Q: The target is a tail assembly chaperone from Korravirus, or possibly one domain of it: MPKLTKHRIVATVVENADPKDLGYITGQLIAANMTMVMGVPRAAVIANFKKTAEQEEAKLAADSDR

The starting antibody Fv is: VH: EVKLVESGGGLGQPGGSLRLSCATSGFTSSNFFANWARQPPGKALEWLGFILNLNGVETTEYSASVKGRFTISRDNSQGILYLQMNTLRAEDSATYYCARRESDDQNYWGQGTSVTVSS VL: DVLMTQTPLSLPVSLGDQASISCRFSQSLVGSNGNIWLEWYLQKSGQSPKLLIYKVSNRASGVPDRFSGSGSGTDFTLKISRVEAEDLGVYYCFQSNELPLTFGGGTKLEIK

Predicted complex (target, then binder):
């Protein structure tokens, strides 16, 4: 699958994200960039964000069982 | 003033355990990237692992030499980093350092704590 | 894993000499955020390591301009243009581009 260019990535986010989440998504991208700027490997940042997503999914699954 | 102080070093037995502490102060960010490293007497520095906290979610990575035996954790309420060392071996004898990076040009190190594992 | 080789292991000098220390990798480093995270540290006897150079060529605050870093791809170098007594100790290269994070084997800078 070809990589998206940077402007295509931005367009995809704006088109597909829930508008109420755009501020949160923006904040996460800033945090990722700042973390990589201080020398954390990109793979470590990606793994941390994947863990965050898994926790969110688990919480949503638990709330739906109530 | 930014400060890191390691403690908990001492004499350990092969197969035993020790827990090292790294007290941190003077840091203002809740996001953090902190590493443990060691240096056997007269030998090179060796990276052991890190803890990364992004927005309250912690992840860790370890070198192959300690993975499965050592665990890095943090007490958020006290700002203390830990290195739990299990299944100690003679080759674990070293000075142990914690380090916390705050920016591309600021990586703060403690003064180290010595661990000796009897042979 | 990327193999990392630091040379020489010992570098005897006279004060005022130029010194050159090499850090080489088995494959090119892949940096985070478009940067190559290759650093140089100095550890003086009985002390913790101190950062000299970050991102290949940038001097950390307070580091004299006689220290310079350079390199790309697989080969990186630290140069000291005129060695002073305060420069003696063990130098380490360090990379945090890829897991596992690694230190070089060290270079002891010492008087002939």
């Amino acid at each position: 699958m070809p990589k998206l260019t940077k402007h295509r990535i931005v367009a995809t986010v704006v088109e597909n994200a829930d508008p109420k989440d755009l501020g949160y998504i923006t904040g996460q991208l800033i945090a990722a960039n700042m973390t990589m700027v201080m020398g954390v490997p990109r793979a470590a940042v990606i793994a941390n964000f994947k863990k965050t997503a898994e926790q969110e999914e688990a919480k949503l699954a638990a709330d739906s069982d109530r | 003033e930014v400060k890191l102080v390691e403690s908990g070093g001492g004499l350990g037995q092969p197969g035993g355990s020790l827990r090292l502490s790294c007290a941190t102060s003077g840091f203002t960010s809740s996001n953090f990237f902190a590493n443990w490293a060691r240096q056997p007497p007269g030998k090179a520095l060796e990276w052991l692992g890190f803890i990364l906290n992004l927005n309250g979610v912690e992840t860790t990575e370890y070198s192959a030499s300690v993975k499965g035996r050592f665990t890095i954790s943090r007490d958020n309420s006290q700002g203390i980093l830990y290195l739990q060392m299990n299944t100690l071996r003679a080759e674990d004898s070293a000075t142990y350092y914690c380090a916390r990076r705050e920016s591309d040009d600021q990586n703060y190190w403690g003064q180290g704590t010595s661990v000796t594992v009897s042979s | 894993d990327v193999l990392m080789t630091q040379t020489p292991l010992s570098l005897p000098v006279s004060l005022g000499d130029q010194a050159s220390i090499s850090c080489r990798f088995s494959q090119s480093l892949v940096g985070s955020n478009g940067n190559i995270w290759l650093e140089w540290y100095l550890q003086k006897s009985g002390q913790s390591p101190k950062l000299l150079i970050y991102k290949v060529s940038n001097r950390a605050s307070g580091v004299p301009d006689r220290f310079s870093g350079s390199g790309s791809g697989t080969d990186f170098t630290l140069k000291i243009s005129r060695v002073e007594a305060e420069d003696l100790g063990v130098y380490y290269c360090f990379q945090s581009n890829e897991l596992p994070l690694t230190f070089g084997g060290g270079t002891k800078l010492e008087i002939k």

Where do they meet?

A: The site covers helical stretches from Gln28 to Met38 and from Arg42 to Gln55, joined by the loop Gly39, Val40 and Pro41. Every structure and binding effect here is computed, not measured. Antibody residues are marked VH or VL and numbered sequentially along each chain; unmarked residues are the target's.

Q: What do VH F33M, VH V57T, VL S32D and VL N97T do in the first round?

A: VH Phe33 rests on Val40, and VH Val57 lies against Lys51, Thr52 and Gln55, its backbone hydrogen-bonding to Asn48. VL Ser32 touches Met36 and bonds to the backbone of Val40 and Arg42, while VL Asn97 grazes Pro41.

The modelled interface improves, and all four replacements enter the baseline. VH Thr57 adds a hydrogen bond to Thr52, VL Asp32 forms a salt bridge with Arg42, and the other two keep their partners. Either new polar link could help, but neither is tested alone.

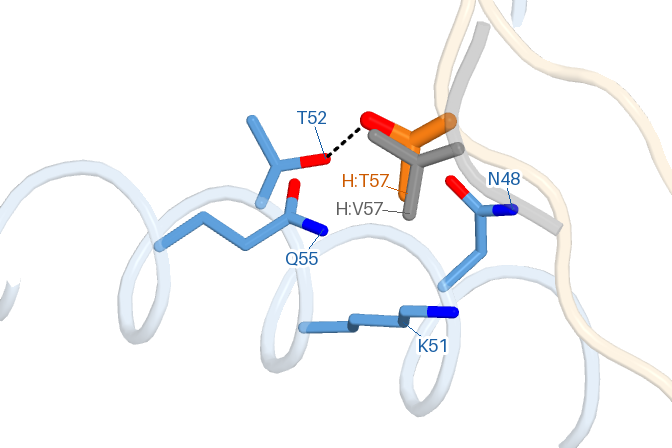
VH V57T beside Asn48, Lys51, Thr52 and Gln55, with the old side chain gray, the new one orange and target residues blue. Here and below, any dashes link polar atoms that lie close in one sampled model; only those that persist from model to model count as bonds in the text.

Q: How about VH N31D, VH T57V, VH N107Y and VL T97N?

A: VH Asn31 brushes Ala31, Thr35 and Met38, VH Thr57 bonds to Thr52, VL Thr97 skims Pro41, and CDR-H3's VH Asn107 has no stable partner.

Computed binding goes down, so the baseline stays. Valine cannot make the Thr52 bond, and the other new residues have no lasting contact. VH Leu52 also loses its backbone bond to Asn48, leaving several possible causes.

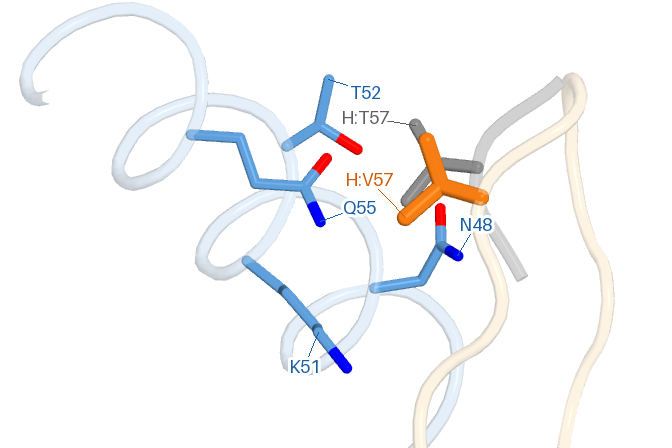
VH T57V with Asn48, Lys51, Thr52 and Gln55.

Q: What happens with VH L52M, T57K, R101Y and E102Y?

A: VH Leu52 sits on Val40, Ala44 and Asn48, and VH Thr57 on Asn48, Lys51 and Thr52. VH Arg101 lies against Met38 and bonds to its backbone; VH Glu102 hardly reaches it.

The predicted effect is strongly negative, with no reliable pose to inspect. Placing lysine near Lys51 or removing arginine's hydrogen-bond donors might contribute.

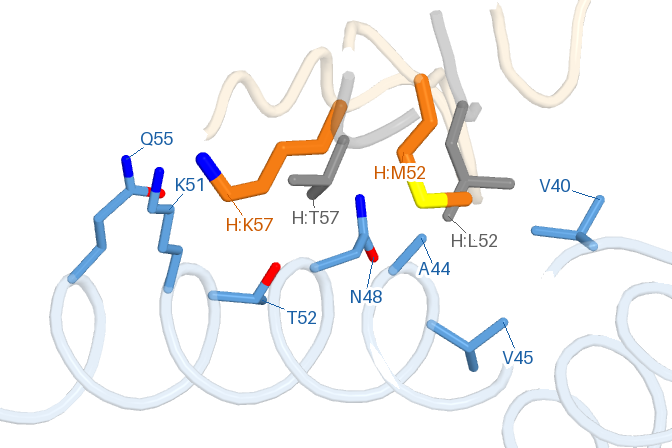
VH L52M and T57K among Val40, Ala44, Asn48, Lys51 and Thr52.

Q: And VH T57V with VL D32S?

A: These positions supply the Thr52 hydrogen bond and the Arg42 salt bridge.

Predicted binding is essentially unchanged, and the baseline stands. Both links vanish, though VH Val57 keeps the backbone bond to Asn48 and VL Ser32 touches Met36. Neither link seems essential, perhaps because exposed polar groups are nearly as well satisfied by water.

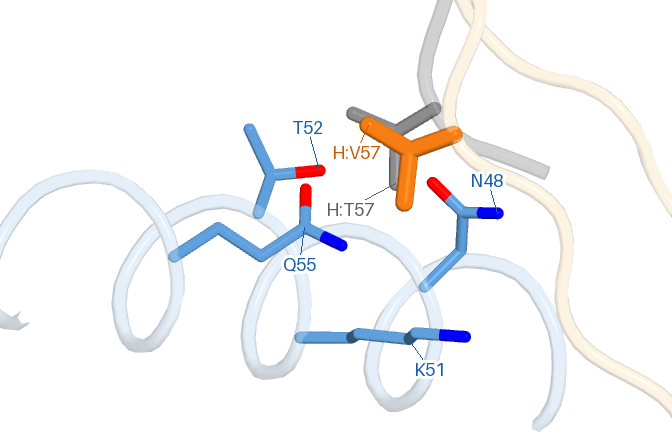
VH T57V facing Asn48, Lys51, Thr52 and Gln55.

Q: What about VH M33F, VH T57V, VH N107G and VL T97N?

A: VH Met33 covers Val40, VH Thr57 bonds to Thr52, VL Thr97 grazes Pro41, and VH Asn107 makes no steady contact.

The modelled interface deteriorates. VH Phe33 reaches Val40 and Pro41, but VH Phe50 loses Pro41. Since valine at VH 57 is tolerated in round four, suspicion falls on the other replacements. Round two likewise combines VL T97N with a change at VH 107.

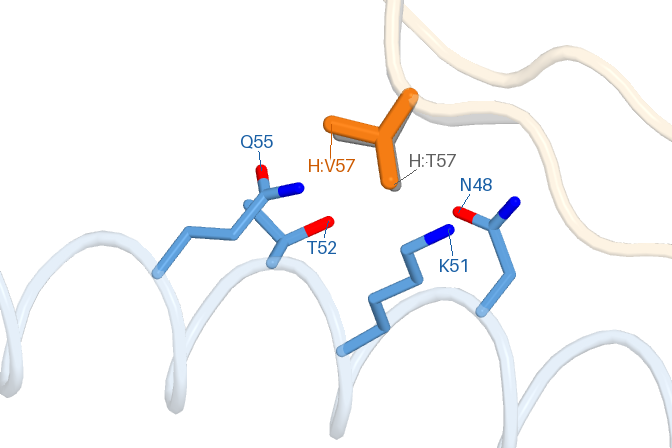
VH T57V near Asn48, Lys51, Thr52 and Gln55.

Q: How do VH D104P and VL W37I fare?

A: VH Asp104 only skims Val37 and Met38. VL Trp37 covers both, along with Gly39, and bonds to the Met36 backbone.

The pair is predicted to be advantageous and joins the baseline. VH Pro104 now packs against Val37 and Met38, while VL Ile37 retains only Gly39. Proline plausibly suits this greasy patch better than a carboxylate, and the smaller isoleucine may make room for it.

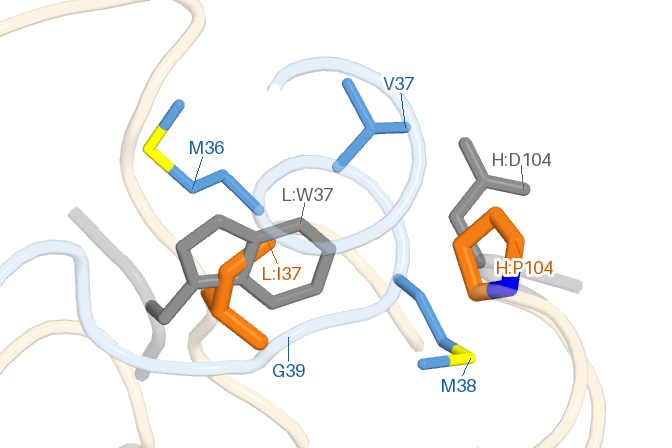
VL W37I and VH D104P around Met36, Val37, Met38 and Gly39.

Q: What follows from VH L52E and L54V?

A: In CDR-H2, VH Leu52 contacts Val40, Ala44 and Asn48, and VH Leu54 lies on Asn48 and Phe49.

Computed binding goes down sharply. VH Glu52 keeps Val40 and hydrogen-bonds to Asn48 but loses Ala44 and the backbone bond; VH Val54 holds its partners and adds Thr35. A charge in these nonpolar surroundings is probably costly, though valine may share the blame.

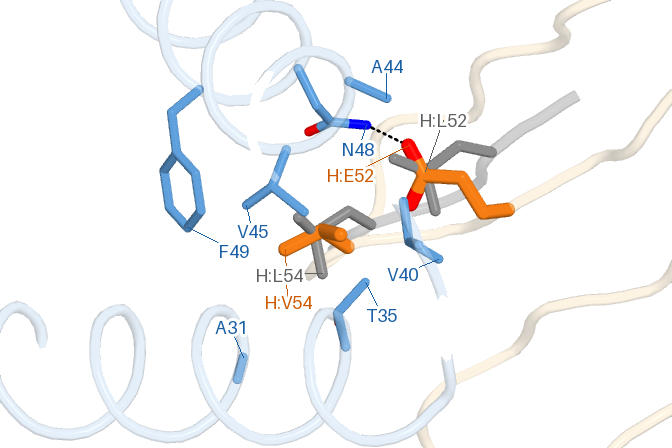
VH L52E and L54V with Thr35, Val40, Ala44, Asn48 and Phe49.

Q: And VH L52Y with N107D?

A: VH Leu52 again starts on Val40, Ala44 and Asn48, and VH Asn107 lacks a steady partner.

Predicted binding is improved, and both are carried forward. VH Tyr52 keeps leucine's contacts, extends to Thr35 and Val45, and hydrogen-bonds to Thr35. VH Leu54 gains Ala31 and Ala32. Tyrosine seems to fill the space between the helices, although VH Asp107, still out of contact, could help indirectly.

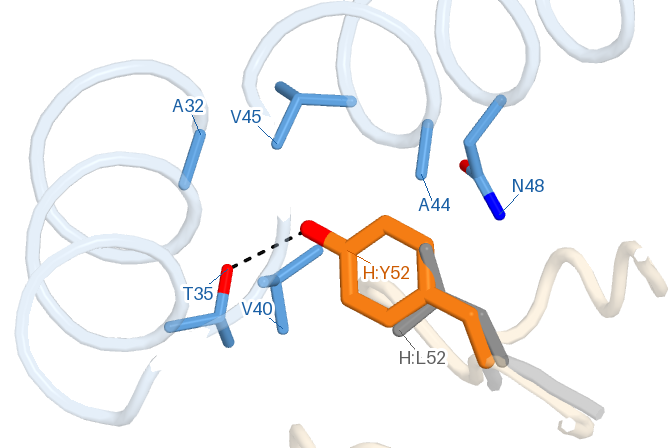
VH L52Y among Thr35, Val40, Ala44, Val45 and Asn48.

Q: What do VH T57G and VL I37L do?

A: VH Thr57 engages Asn48, Lys51 and Thr52, while VL Ile37 rests on Gly39.

They are predicted to be very damaging, and no dependable pose emerges. Glycine may loosen CDR-H2, but the leucine's share is unknown.

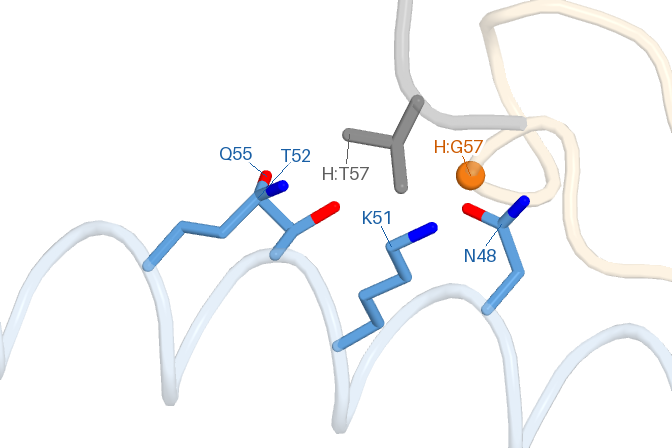
VH T57G, with the variant laid onto the earlier design's pose, beside Asn48, Lys51 and Thr52.

Q: How about VH F50M and L54M?

A: VH Phe50 lies on Pro41 and Ala44, and VH Leu54 on Ala31, Ala32, Asn48 and Phe49.

The modelled interface deteriorates markedly. Both methionines keep those partners, and VH Met54 adds Thr35 and Val45. However, the pose shifts, and VH Tyr52 loses Val45 and its Thr35 bond. The flexible methionine may be intruding on tyrosine's space.

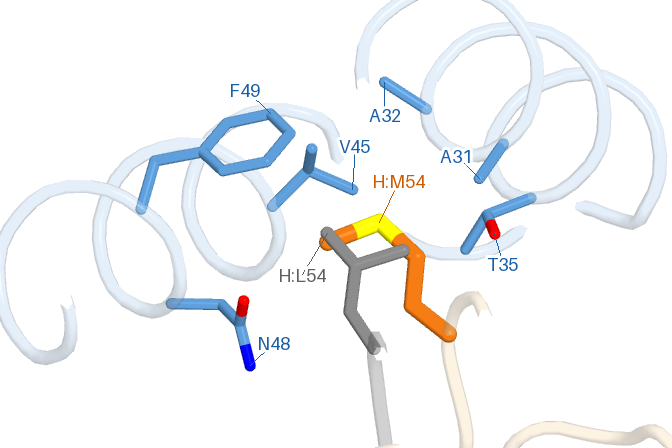
VH L54M with Ala31, Ala32, Thr35, Val45, Asn48 and Phe49.

Q: What comes of VH Y52N with VL N33S, N35S and L99Y?

A: VH Tyr52 spans the helices. VL Asn33 has no stable contact, VL Asn35 brushes Met36, and VL Leu99 touches Pro41 and Ala43.

Predicted binding is greatly reduced. VH Asn52 retains just Val40 and a bond to Asn48, VL Tyr99 loses Ala43, and the serines offer little. Losing the aromatic ring is a likely contributor.

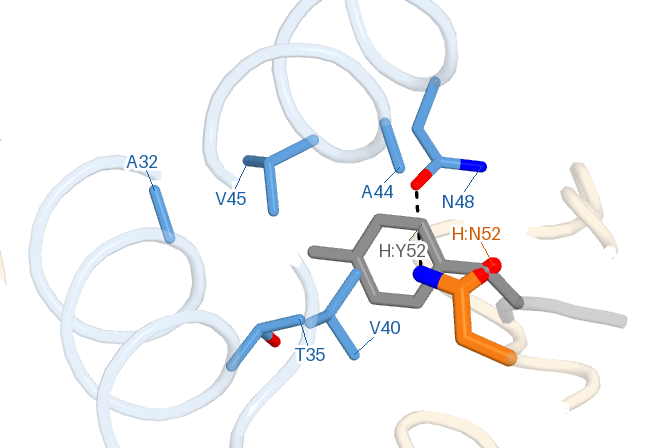
VH Y52N amid Thr35, Val40, Ala44, Val45 and Asn48.

Q: And VH T57Y with R101L?

A: VH Thr57 sits against the helix at Asn48, Lys51 and Thr52; VH Arg101 holds Met38.

The predicted effect is heavily negative, and the pose is too uncertain to read. Tyrosine may crowd the helix, and leucine's side chain cannot donate a hydrogen bond to the Met38 backbone.

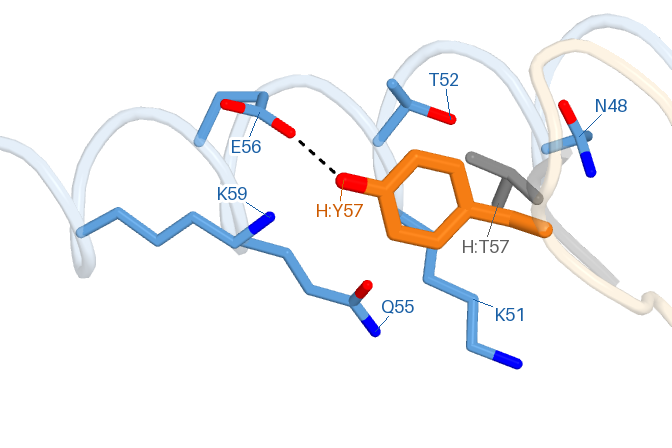
VH T57Y near Asn48, Lys51, Thr52 and Gln55.

Q: What about VH L54V and S103A?

A: VH Leu54 bridges Ala31 and Ala32 to Asn48 and Phe49, while VH Ser103 grazes Met38.

Computed binding goes down steeply. VH Val54 reaches only Phe49, and VH Thr59 loses its packing against Asn48 and Lys51. VH Ala103 still grazes Met38, so the shorter valine is the likelier cause.

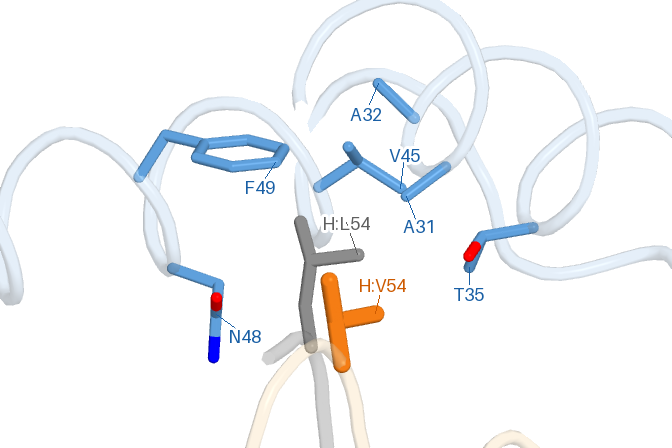
VH L54V with Ala31, Ala32, Asn48 and Phe49.

Q: How do VH T57R and VL N33Q fare?

A: VH Thr57 bonds to Thr52 and, through its backbone, to Asn48. VL Asn33 has no lasting partner.

The modelled interface deteriorates badly. VH Arg57 bonds to Thr52 and Gln55 but releases Asn48, and VH Tyr52 loses Ala44 and its Thr35 bond. VL Gln33 remains unengaged. The long arginine seems to unseat CDR-H2.

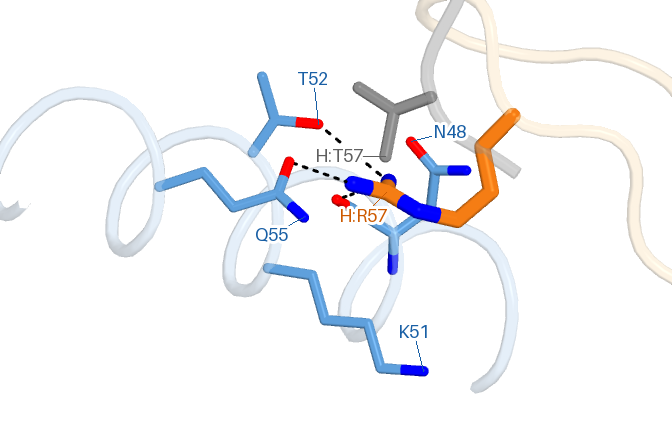
VH T57R beside Asn48, Lys51, Thr52 and Gln55.

Q: What happens with VH Y52V and VL N35Y?

A: VH Tyr52 contacts Thr35, Val40, Ala44, Val45 and Asn48; VL Asn35 skims Met36.

This pair is predicted to be severely damaging. VH Val52 touches only Val40, and VH Thr59 loses its Asn48 bond. VL Tyr35 gains Met36, Val37 and a bond to the target's Asn33, apparently too little to offset the emptied center.

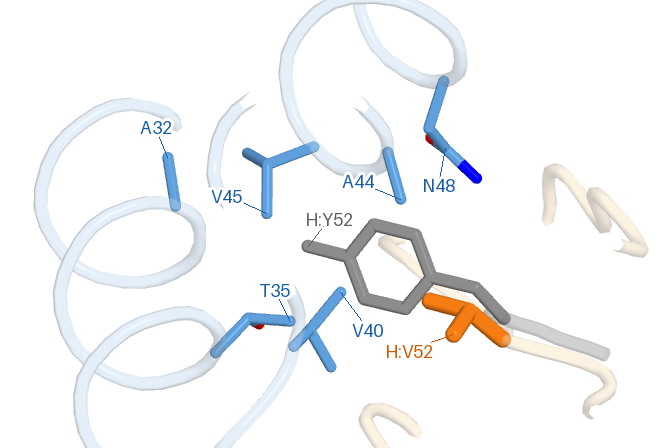
VH Y52V with Thr35, Val40, Ala44, Val45 and Asn48.

Q: And VH S103F with VL N35I?

A: VH Ser103 and VL Asn35 lightly brush Met38 and Met36, respectively.

Predicted binding is much reduced. Neither replacement gains real packing, while VH Tyr52 loses Val45 and its Thr35 bond. The local contacts do not explain that disturbance.

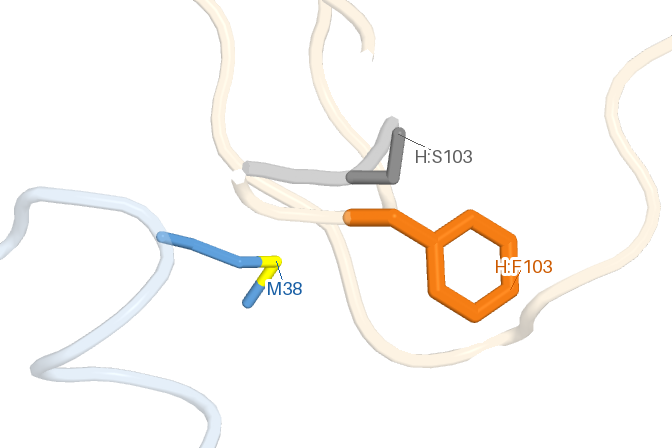
VH S103F next to Met38.

Q: What do VH E102S and S103Y do?

A: Both original residues, in CDR-H3, make only glancing contact with Met38.

The predicted effect is strongly negative. VH Ser102 has no steady contact, VH Tyr103 just skims Val37, and VH Tyr52 loses Ala44 and its Thr35 bond. A change in CDR-H3's shape might tilt the antibody.

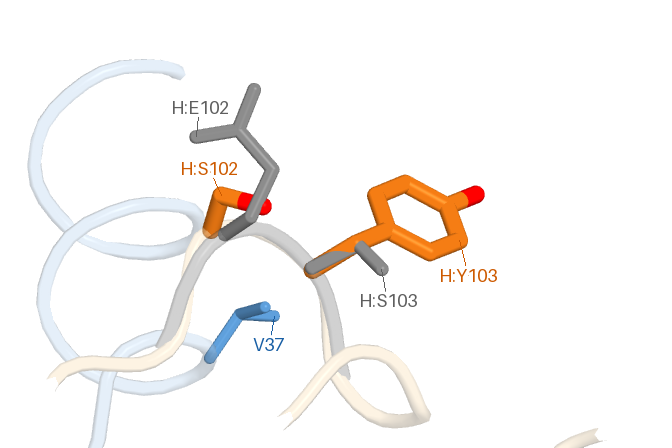
VH S103Y and E102S near Val37, with the old binder laid onto the new pose.

Q: Which design is best overall?

A: The baseline from round eight, with a confidently modelled interface and far better predicted binding than the start. It carries VH F33M, L52Y, V57T, D104P and N107D, plus VL S32D, W37I and N97T.

Its sequence is: VH: EVKLVESGGGLGQPGGSLRLSCATSGFTSSNFMANWARQPPGKALEWLGFIYNLNGTETTEYSASVKGRFTISRDNSQGILYLQMNTLRAEDSATYYCARRESPDQDYWGQGTSVTVSS VL: DVLMTQTPLSLPVSLGDQASISCRFSQSLVGDNGNIILEWYLQKSGQSPKLLIYKVSNRASGVPDRFSGSGSGTDFTLKISRVEAEDLGVYYCFQSTELPLTFGGGTKLEIK

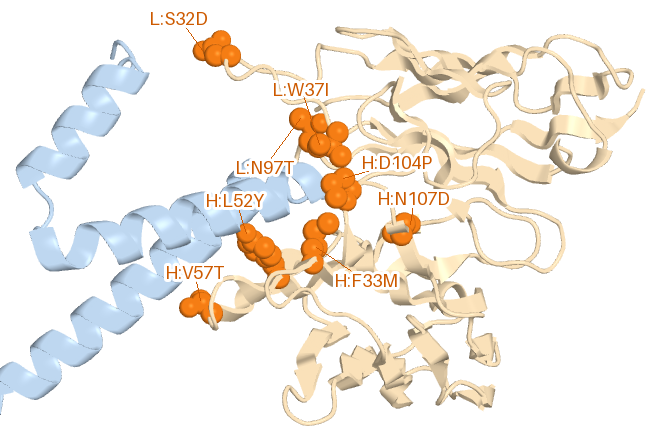
The whole final complex, target pale blue and binder pale orange, with side chains that differ from the start as orange spheres.

Q: What does this target want from a binder?

A: The predictions favor a closely fitted CDR-H2: tyrosine at VH 52 to fill the space between the helices and bond to Thr35, leucine at VH 54 reaching Phe49, and a compact, branched threonine or valine at VH 57. VH Asn55, Glu58 and Thr59 add hydrogen bonds to Gln28, Lys51 and Asn48.

Around the target's loop, they favor nonpolar cover: VH Met33 on Val40, VH Phe50 and VL Leu99 and Leu101 on Pro41, and VH Pro104 on Val37 and Met38, paired with VL Ile37 on Gly39. VH Arg101 and VL Ser96 bond to the backbone of Met38 and Gly39. VL Asp32's salt bridge, now with Lys3, looks less important.

Although the replacements come in groups, the predictions argue against small or charged residues at VH 52, valine or methionine at VH 54, glycine or large side chains at VH 57, losing VH Arg101, and aromatics at VH 103. New contacts at the rim do not appear to repay a disturbed fit at the center.